Substitutions in a nanobody directed at a DUF7455 domain-containing protein

The starting design was a 113-residue nanobody modelled against a DUF7455 domain-containing protein from Actinomycetes, where it sat across a patch of strand, loop and helix. All structures, and all judgements of whether a change helped, hurt or preserved binding, came from computation and not from measurement.

Target sequence: MTTTASPDLTASALTAADRCDACGAQGYVRVLMDAGELIFCAHHARKHAETIDRVATHVHDETSKLYEPESAEA

Starting nanobody sequence: QVQLQESGGGLVQPGGSLRLSCAASGTGFNSDFAGWYRQAPGKERELVASILLFGRINYAESVEGRFTISRDNVKNTLYLQMNSLKPEDTAMYYCRDALYDSWGQGTQVTVSS

Folding the sequences together gives this model.
């Protein structure tokens, strides 16, 4: 969709500053919509997967990083 | 199915305020993916403000600090409080429910001396 002229740069890597909008844990999934974005930890990304599929124009998923040093989540 | 109806638009002088409302009919407006958009003649439709899941709120830079989006949880009614209105805010304003991909028909806001 071209309803905005924004560049597509915000689909890039998540950092420790990117917090899950549900619980505040480190974000591993960024969901883009024309109405903005949401960030999820892996748990809440799974919990809301059907909703994400319905609303997202793009999903940037870094949950593969959970098999590295920081795999614990609440 | 959600059918959306905007209200509250009108003619207002610069510096004035308006409050837009968006009410749903049919199955109810119980979406956590609601927003206000606007389109001025000859311009692309742009996001003005949104409330997303968990209460995440977004504003366009051009309206931040002047507009406030809110929601009445009892009525599932979406509001846009527009303060310090400027002529560049003149546009047709639409509410949207992204979960159902539903749009209202629009309410005109005109800011003019």
């Amino acid at each position: 969709m071209t309803t905005t002229a924004s560049p597509d740069l915000t689909a890039s890597a998540l950092t420790a500053a990117d917090r899950c909008d549900a619980c505040g844990a480190q974000g591993y999934v960024r969901v883009l919509m024309d109405a903005g974005e949401l960030i999820f930890c892996a748990h809440h990304a799974r919990k809301h997967a059907e909703t994400i599929d319905r609303v997202a124009t793009h999903v940037h998923d870094e949950t593969s990083k959970l098999y590295e040093p920081e795999s614990a989540e609440a | 199915q959600v059918q959306l109806q905007e209200s509250g638009g009108g003619l207002v002088q610069p510096g004035g305020s308006l409050r837009l409302s968006c009410a749903a009919s049919g199955t109810g407006f119980n979406s956590d993916f609601a927003g206000w958009y606007r389109q001025a003649p000859g311009k692309e439709r742009e996001l003005v403000a949104s409330i997303l899941l968990f209460g995440r709120i977004n504003y366009a830079e051009s309206v931040e600090g002047r507009f406030t989006i809110s929601r009445d949880n009892v009525k599932n009614t979406l509001y846009l409080q527009m303060n310090s209105l400027k002529p560049e805010d003149t546009a047709m304003y639409y509410c949207r429910d992204a979960l159902y991909d539903s749009w209202g028909q629009g309410t005109q806001v005109t800011v003019s001396s």

Residues are numbered sequentially along each chain, not by an antibody scheme. In CDR1, F33 rested against target M33, L38, T51 and V55. In CDR2, S50 hydrogen-bonded to the backbone of target A35, while L52, L53 and F54 covered a largely nonpolar target surface including L38 and F40. Binder R56 and R96 formed salt bridges with target D21 and D34, respectively, and L99 of CDR3 met target R54. From the framework, Y37 hydrogen-bonded to target D34 and L47 touched target A35.

The first design changed A to D at position 98 and L to T at position 99, and ranked worse than the start. Binder A98 had grazed target V55, while L99 had lain against target R54 and bonded to it through the backbone. The variant could not be placed reliably, so the cause remained unclear.

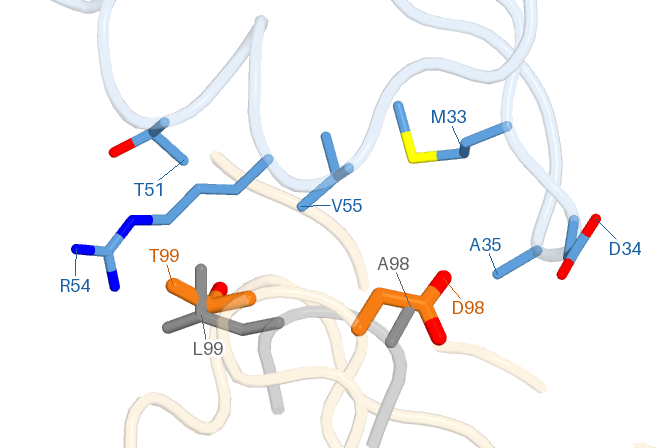
A to D at position 98 and L to T at position 99, with old side chains gray, new ones orange, and target residues including R54 and V55 blue. Throughout, dashed lines are the polar contacts of just the one model drawn; a bond that most other predictions lack is treated as absent in the text.

Changing S to Y at position 50, F to L at position 54 and L to I at position 99 greatly decreased predicted affinity. No dependable pose emerged. Tyrosine may have been too large for the serine's place beside target A35, and leucine may have covered target F40 and H48 less well.

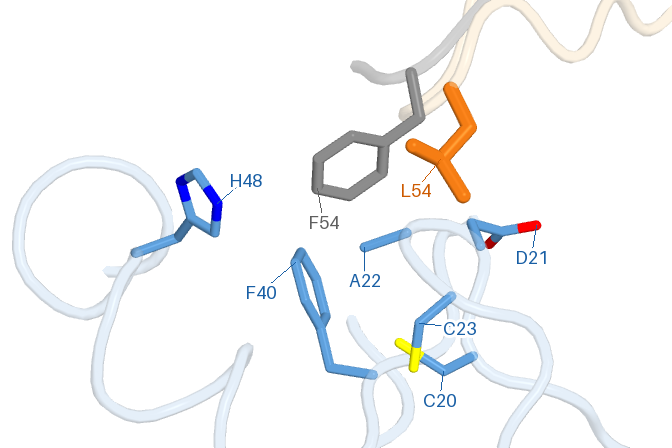
F to L at position 54, overlaid on the earlier pose near target D21, A22, F40 and H48.

A design with F to L at position 33, S to Y at position 50 and Y to T at position 100 ranked far worse than the start. Its placement was uncertain. Binder Y100 had only brushed target R54, so the changes beside target M33 and A35 seemed likelier causes.

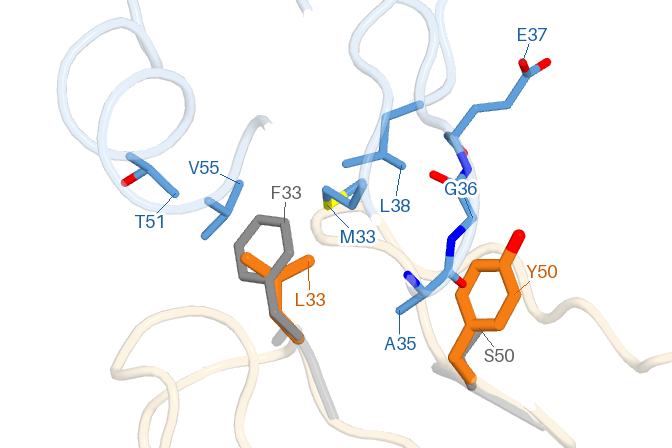
F to L at position 33 and S to Y at position 50, on the earlier pose with target M33, A35 and L38.

With F to K at position 33, L to G at position 52 and L to I at position 99, the nanobody was predicted to bind far more weakly. Although no reliable structure resulted, lysine would bring a charge toward nonpolar target M33 and V55, and glycine would remove the side chain that had covered target A35 through L38.

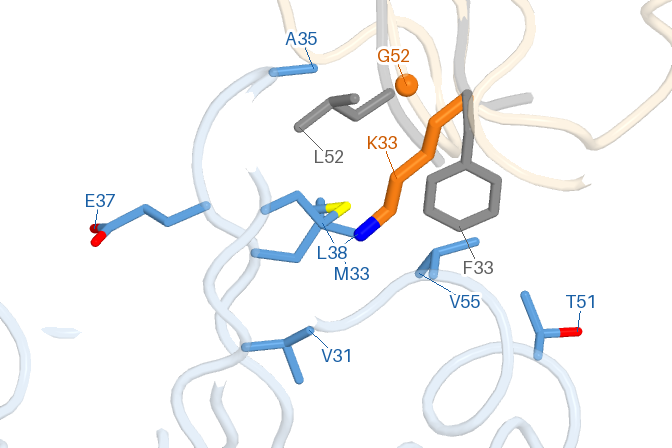
L to G at position 52 and F to K at position 33, on the earlier pose with target M33, L38 and V55.

Substituting F to N at position 54, R to Y at position 56 and N to L at position 58 gave a much worse ranking. The binding mode was unresolved. The design had given up both the ring beside target F40 and the charge paired with target D21, and either loss could have mattered.

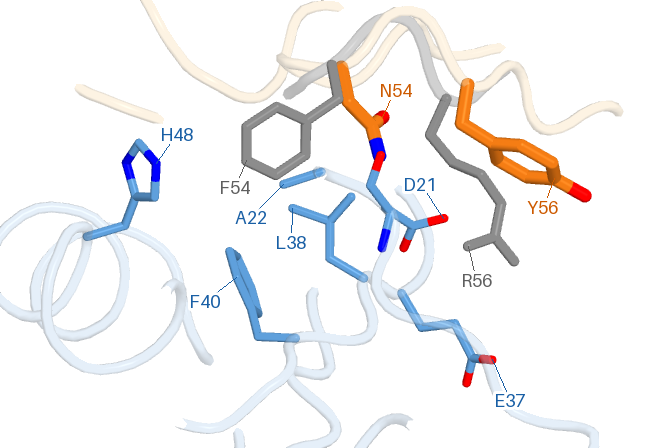
R to Y at position 56 and F to N at position 54, on the earlier pose with target D21, F40 and H48.

The next design combined S to V at position 50, L to Q at position 53 and N to H at position 58, and was predicted to bind far worse. It lacked a trustworthy pose, but valine has no hydroxyl to offer target A35, and polar glutamine plausibly suited target L38 and F40 less than leucine had.

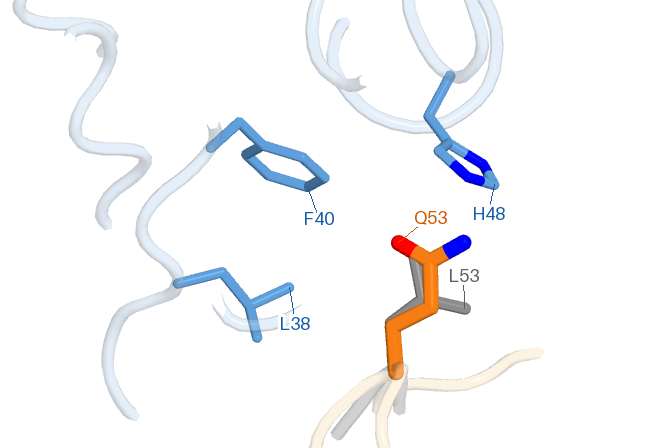
L to Q at position 53, overlaid on the earlier pose beside target L38, F40 and H48.

Changing G to D at position 28 and A to D at position 98 left predicted affinity about the same. Binder position 28 had no persistent contact before or after. D98 kept a faint touch on target V55 and also grazed target D34 and A35, while binder Y37 lost its hydrogen bond to D34. Neither substitution was carried forward.

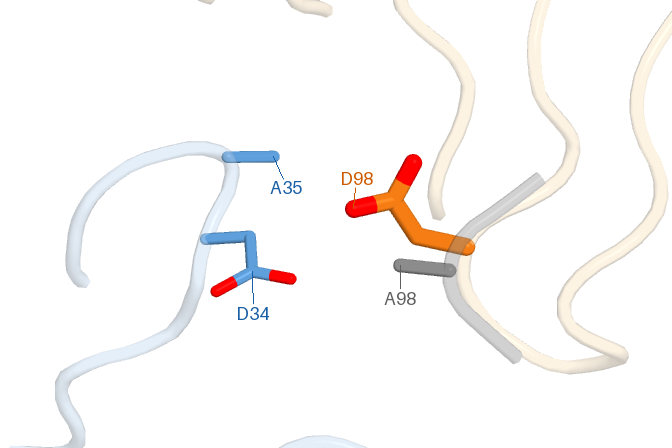
A to D at position 98, with target D34 and A35.

A design carrying S to L at position 50, L to W at position 52 and L to Q at position 99 ranked far worse than the start. Its new contacts could not be established. Enlarging both CDR2 residues may have crowded the target loop at A35 and G36, besides removing the serine's hydrogen bond.

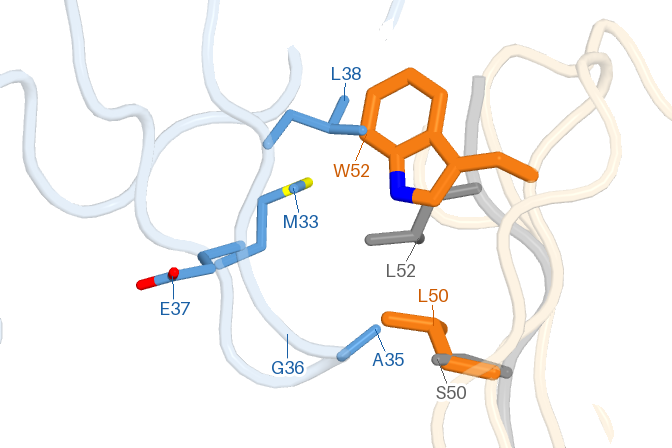
L to W at position 52 and S to L at position 50, on the earlier pose with target A35 through L38.

After L to F at position 52, R to H at position 56 and Y to F at position 100, predicted affinity fell steeply. The pose was doubtful. Histidine, shorter than arginine and mostly neutral, was unlikely to maintain the salt bridge to target D21, and phenylalanine may have fitted poorly along target A35 through L38.

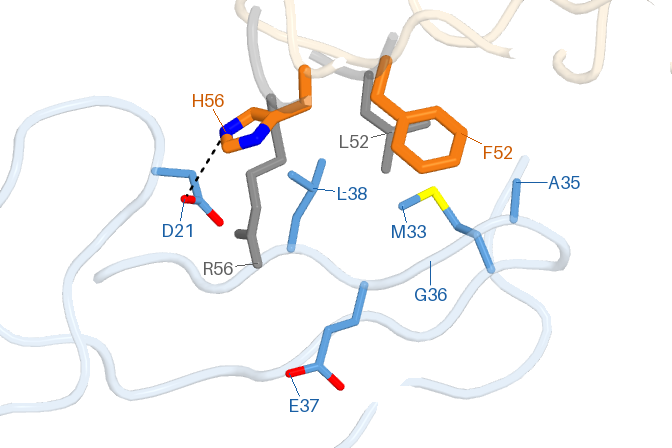
L to F at position 52 and R to H at position 56, with target D21, A35 and L38.

The combination of L to Y at position 52, F to M at position 54 and L to F at position 99 was predicted to bind much more weakly. Each original residue had made close contact, with target L38, F40 and R54, respectively. Without a credible new pose, their effects could not be separated.

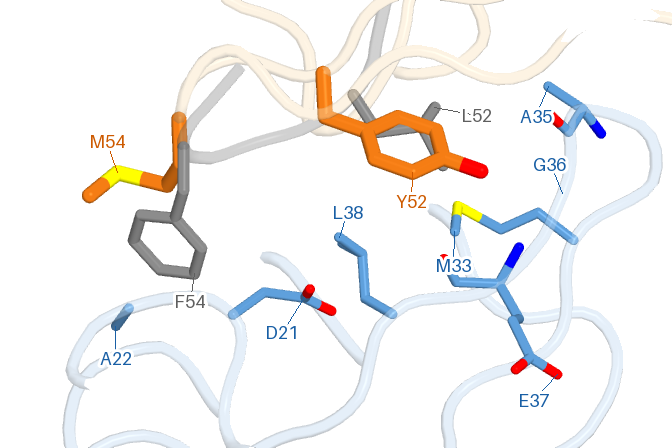
L to Y at position 52 and F to M at position 54, on the earlier pose with target D21, A22 and L38.

Changing L to V at position 52, L to H at position 53 and A to Y at position 98 produced a design that ranked worse. Its geometry was uncertain, though exchanging the leucines for a shorter and a more polar residue may have thinned the nonpolar cover over target L38.

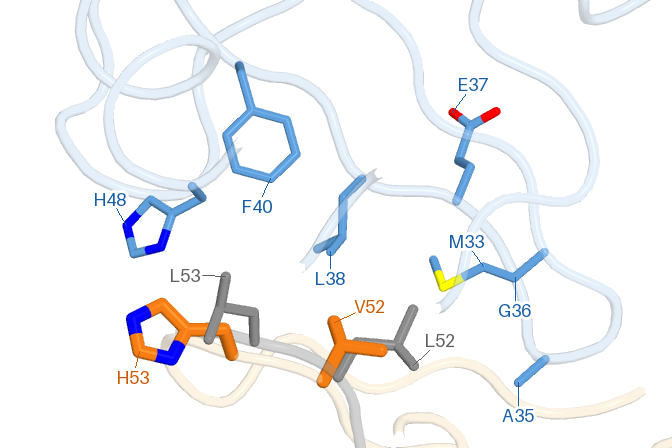
L to V at position 52 and L to H at position 53, on the earlier pose with target L38, F40 and H48.

With F to L at position 33, L to D at position 53 and Y to R at position 100, predicted affinity decreased sharply. No convincing complex was obtained. In the original arrangement, aspartate would have put a charge against target L38 and F40, probably at a cost in lost hydration.

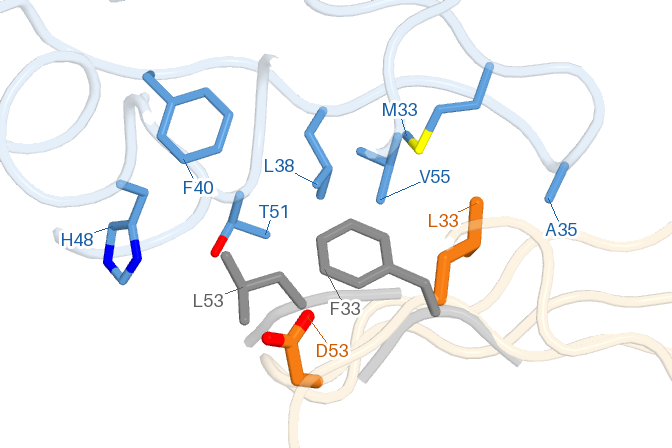
F to L at position 33 and L to D at position 53, on the earlier pose with target M33, L38 and F40.

Another design changed F to L at position 33, F to P at position 54 and L to N at position 99, and ranked far worse. It too could not be positioned reliably. Proline removed the ring that had met target F40 and H48, and its restricted backbone may also have distorted CDR2.

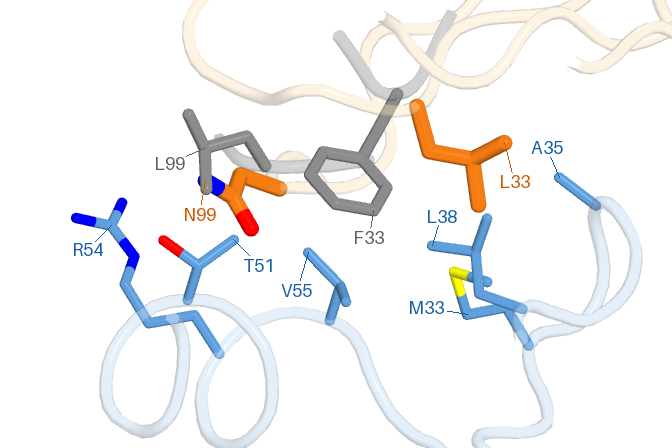
F to L at position 33 and L to N at position 99, on the earlier pose with target M33, R54 and V55.

Substituting F to I at position 33, L to D at position 52 and L to H at position 99 led to far weaker predicted binding. The new contacts were uncertain. Aspartate replaced a leucine that had lain against target E37 and L38, so charge repulsion and lost nonpolar contact were both plausible.

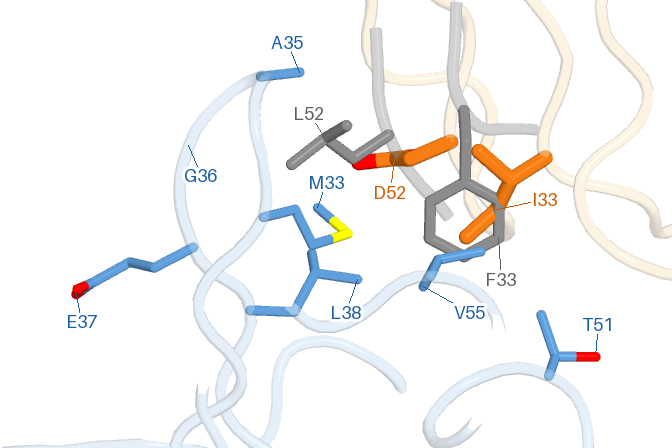
F to I at position 33 and L to D at position 52, with target M33, E37, L38 and V55.

A design with R to A at position 96 and L to I at position 99 was predicted to bind worse. Its pose was unsettled, but alanine could not replace the arginine's salt bridge to target D34, a likely contributor. The start remained the best design so far.

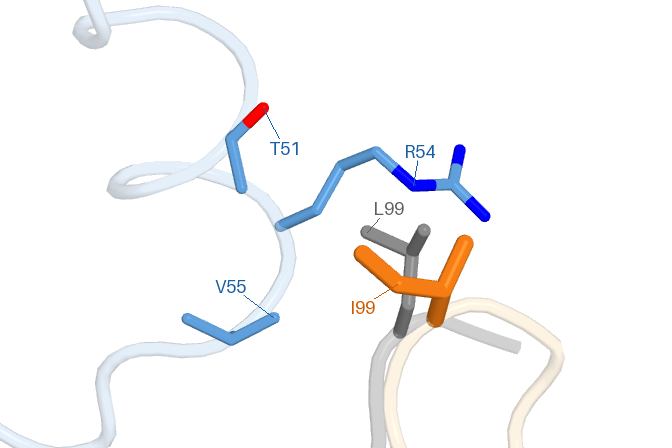
L to I at position 99, with target T51, R54 and V55.

Changing F to I at position 33 and A to D at position 98 gave a design that ranked far better and became the best design so far. Binder I33 kept the contacts with target M33 and V55 but not those with L38 and T51, and D98 lightly touched target D34, A35 and V55. Binder L99 gained contact with target T51, whereas Y37 lost its hydrogen bond to target D34 and L53 lost contact with target H48.

Because D98 had made little difference alongside D28, isoleucine or its pairing with D98 was the likelier source of the gain. A compact, branched side chain may have fitted better between target M33 and V55, although the contacts alone did not explain so large a change. Both substitutions were carried forward.

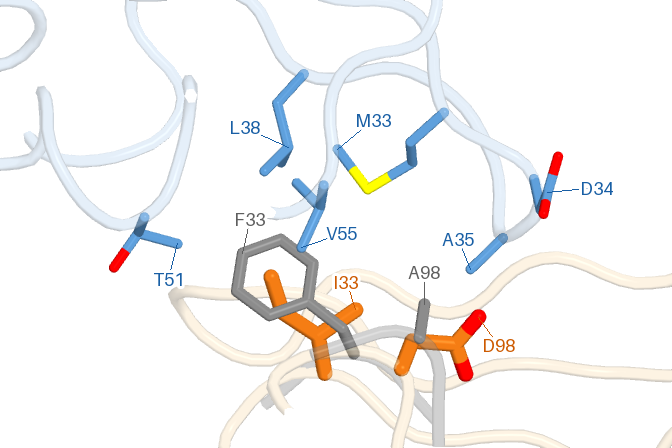
F to I at position 33 and A to D at position 98, with target M33, D34, A35 and V55.

On this background, L to K at position 53 and F to L at position 54 decreased predicted affinity. The nanobody adopted a different pose. Where L53 had covered target L38 and F40, K53 only skimmed target D21 and A22. Binder L54 met target D21, A22 and C23 and formed a backbone-to-backbone hydrogen bond with D21, which apparently did not compensate for leaving F40 and H48.

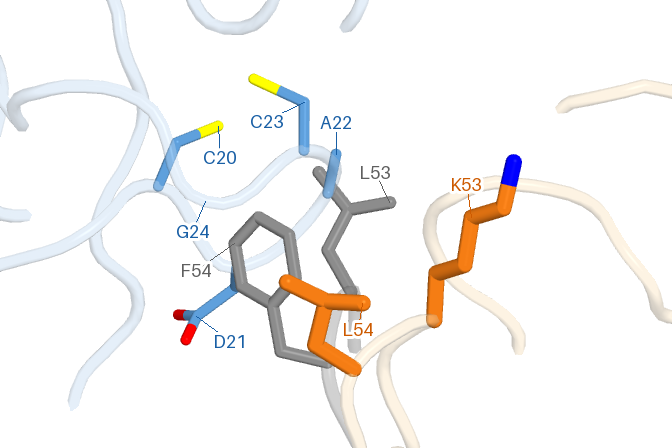
F to L at position 54 and L to K at position 53, with the old binder laid onto the new pose near target D21, A22 and C23.

With A to V at position 34, L to T at position 99 and D to N at position 101, the nanobody was predicted to bind more tightly than the best design so far, and all three substitutions were kept. Binder positions 34 and 101 had no lasting target contact before or after. T99 merely grazed target R54 and V55, where L99 had pressed against T51 and R54. Binder L53 regained target H48, and L52 lost target G36. The benefit may have been indirect, through loop shape or charge. D98 and T99 together had ranked worse in the starting background, suggesting that context mattered.

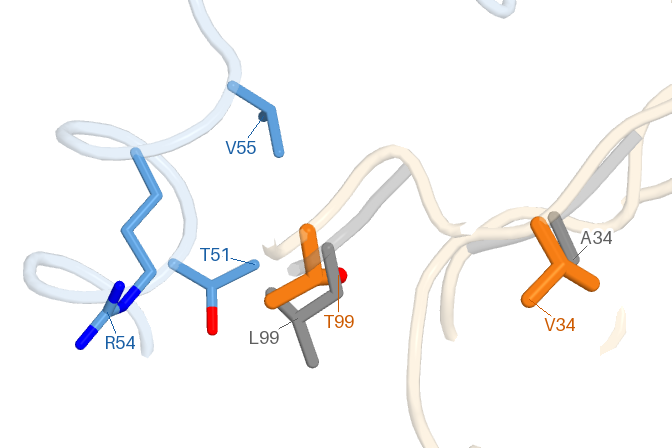
L to T at position 99 and A to V at position 34, with target T51, R54 and V55.

A design that then changed I to Y at position 33 and S to V at position 50 ranked far worse. Binder Y33 still met target M33 and V55 and gained a hydrogen bond to the backbone of A35, while V50 touched A35 without the serine's bond. Binder R56 gained a bond to the backbone of target E37, but Y37 lost contact with target D34, and L53 with target F40 and H48. The new hydrogen bonds seemingly did not offset these losses.

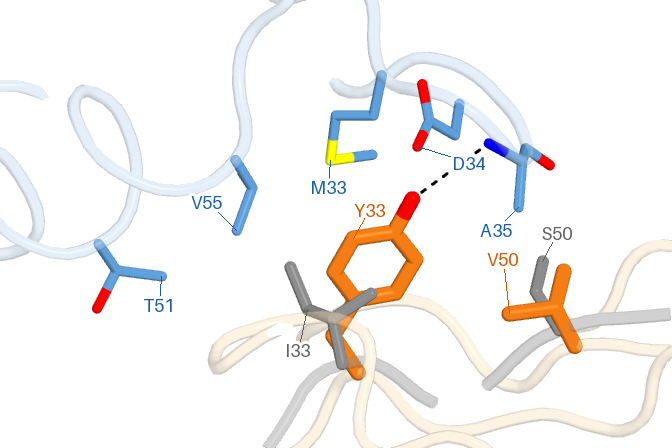
I to Y at position 33 and S to V at position 50, with target M33, D34, A35 and V55.

The best design overall carried F to I at position 33, A to V at position 34, A to D at position 98, L to T at position 99 and D to N at position 101. It ranked far better than the start, and its interface was predicted with moderate confidence.

Final nanobody sequence: QVQLQESGGGLVQPGGSLRLSCAASGTGFNSDIVGWYRQAPGKERELVASILLFGRINYAESVEGRFTISRDNVKNTLYLQMNSLKPEDTAMYYCRDDTYNSWGQGTQVTVSS

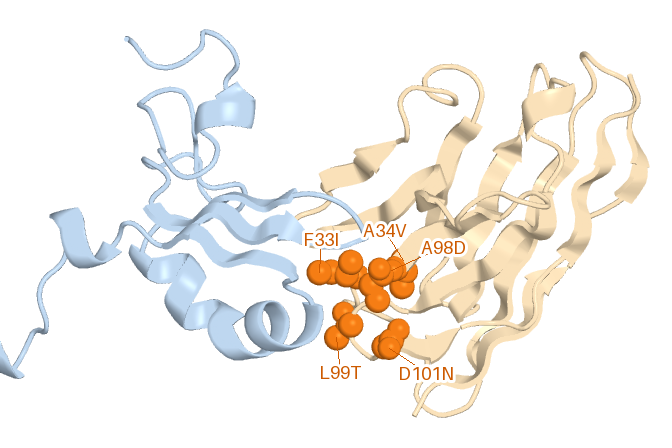
The whole final complex, with the target pale blue, the binder pale orange and the side chains that differ from the start as orange spheres.

Overall, the predictions favored a nonpolar centre flanked by salt bridges. The centre comprised isoleucine at binder position 33 against target M33 and V55, leucines at 52 and 53 over target A35, L38 and F40, and phenylalanine at 54 against target A22, F40 and H48. Arginines at 56 and 96 matched the negative charges of target D21 and D34. Small, polar S50 hydrogen-bonded to the backbone of target A35, as did binder N58 in the final model, while binder Y37, L47 and Y100 rested on target D34, A35 and R54, respectively. Binder positions 98 and 99 could accept polar residues in a suitable background.

The predictions disfavored designs with larger residues at position 50, aromatic residues or glycine at 52, polar or charged residues at 52 to 54, lysine or tyrosine at 33, or either arginine removed. Since substitutions were always made in groups, these preferences are inferences. They pointed toward preserving CDR2 and its cover of target L38 and F40 while adjusting CDR1 and the lightly engaged part of CDR3.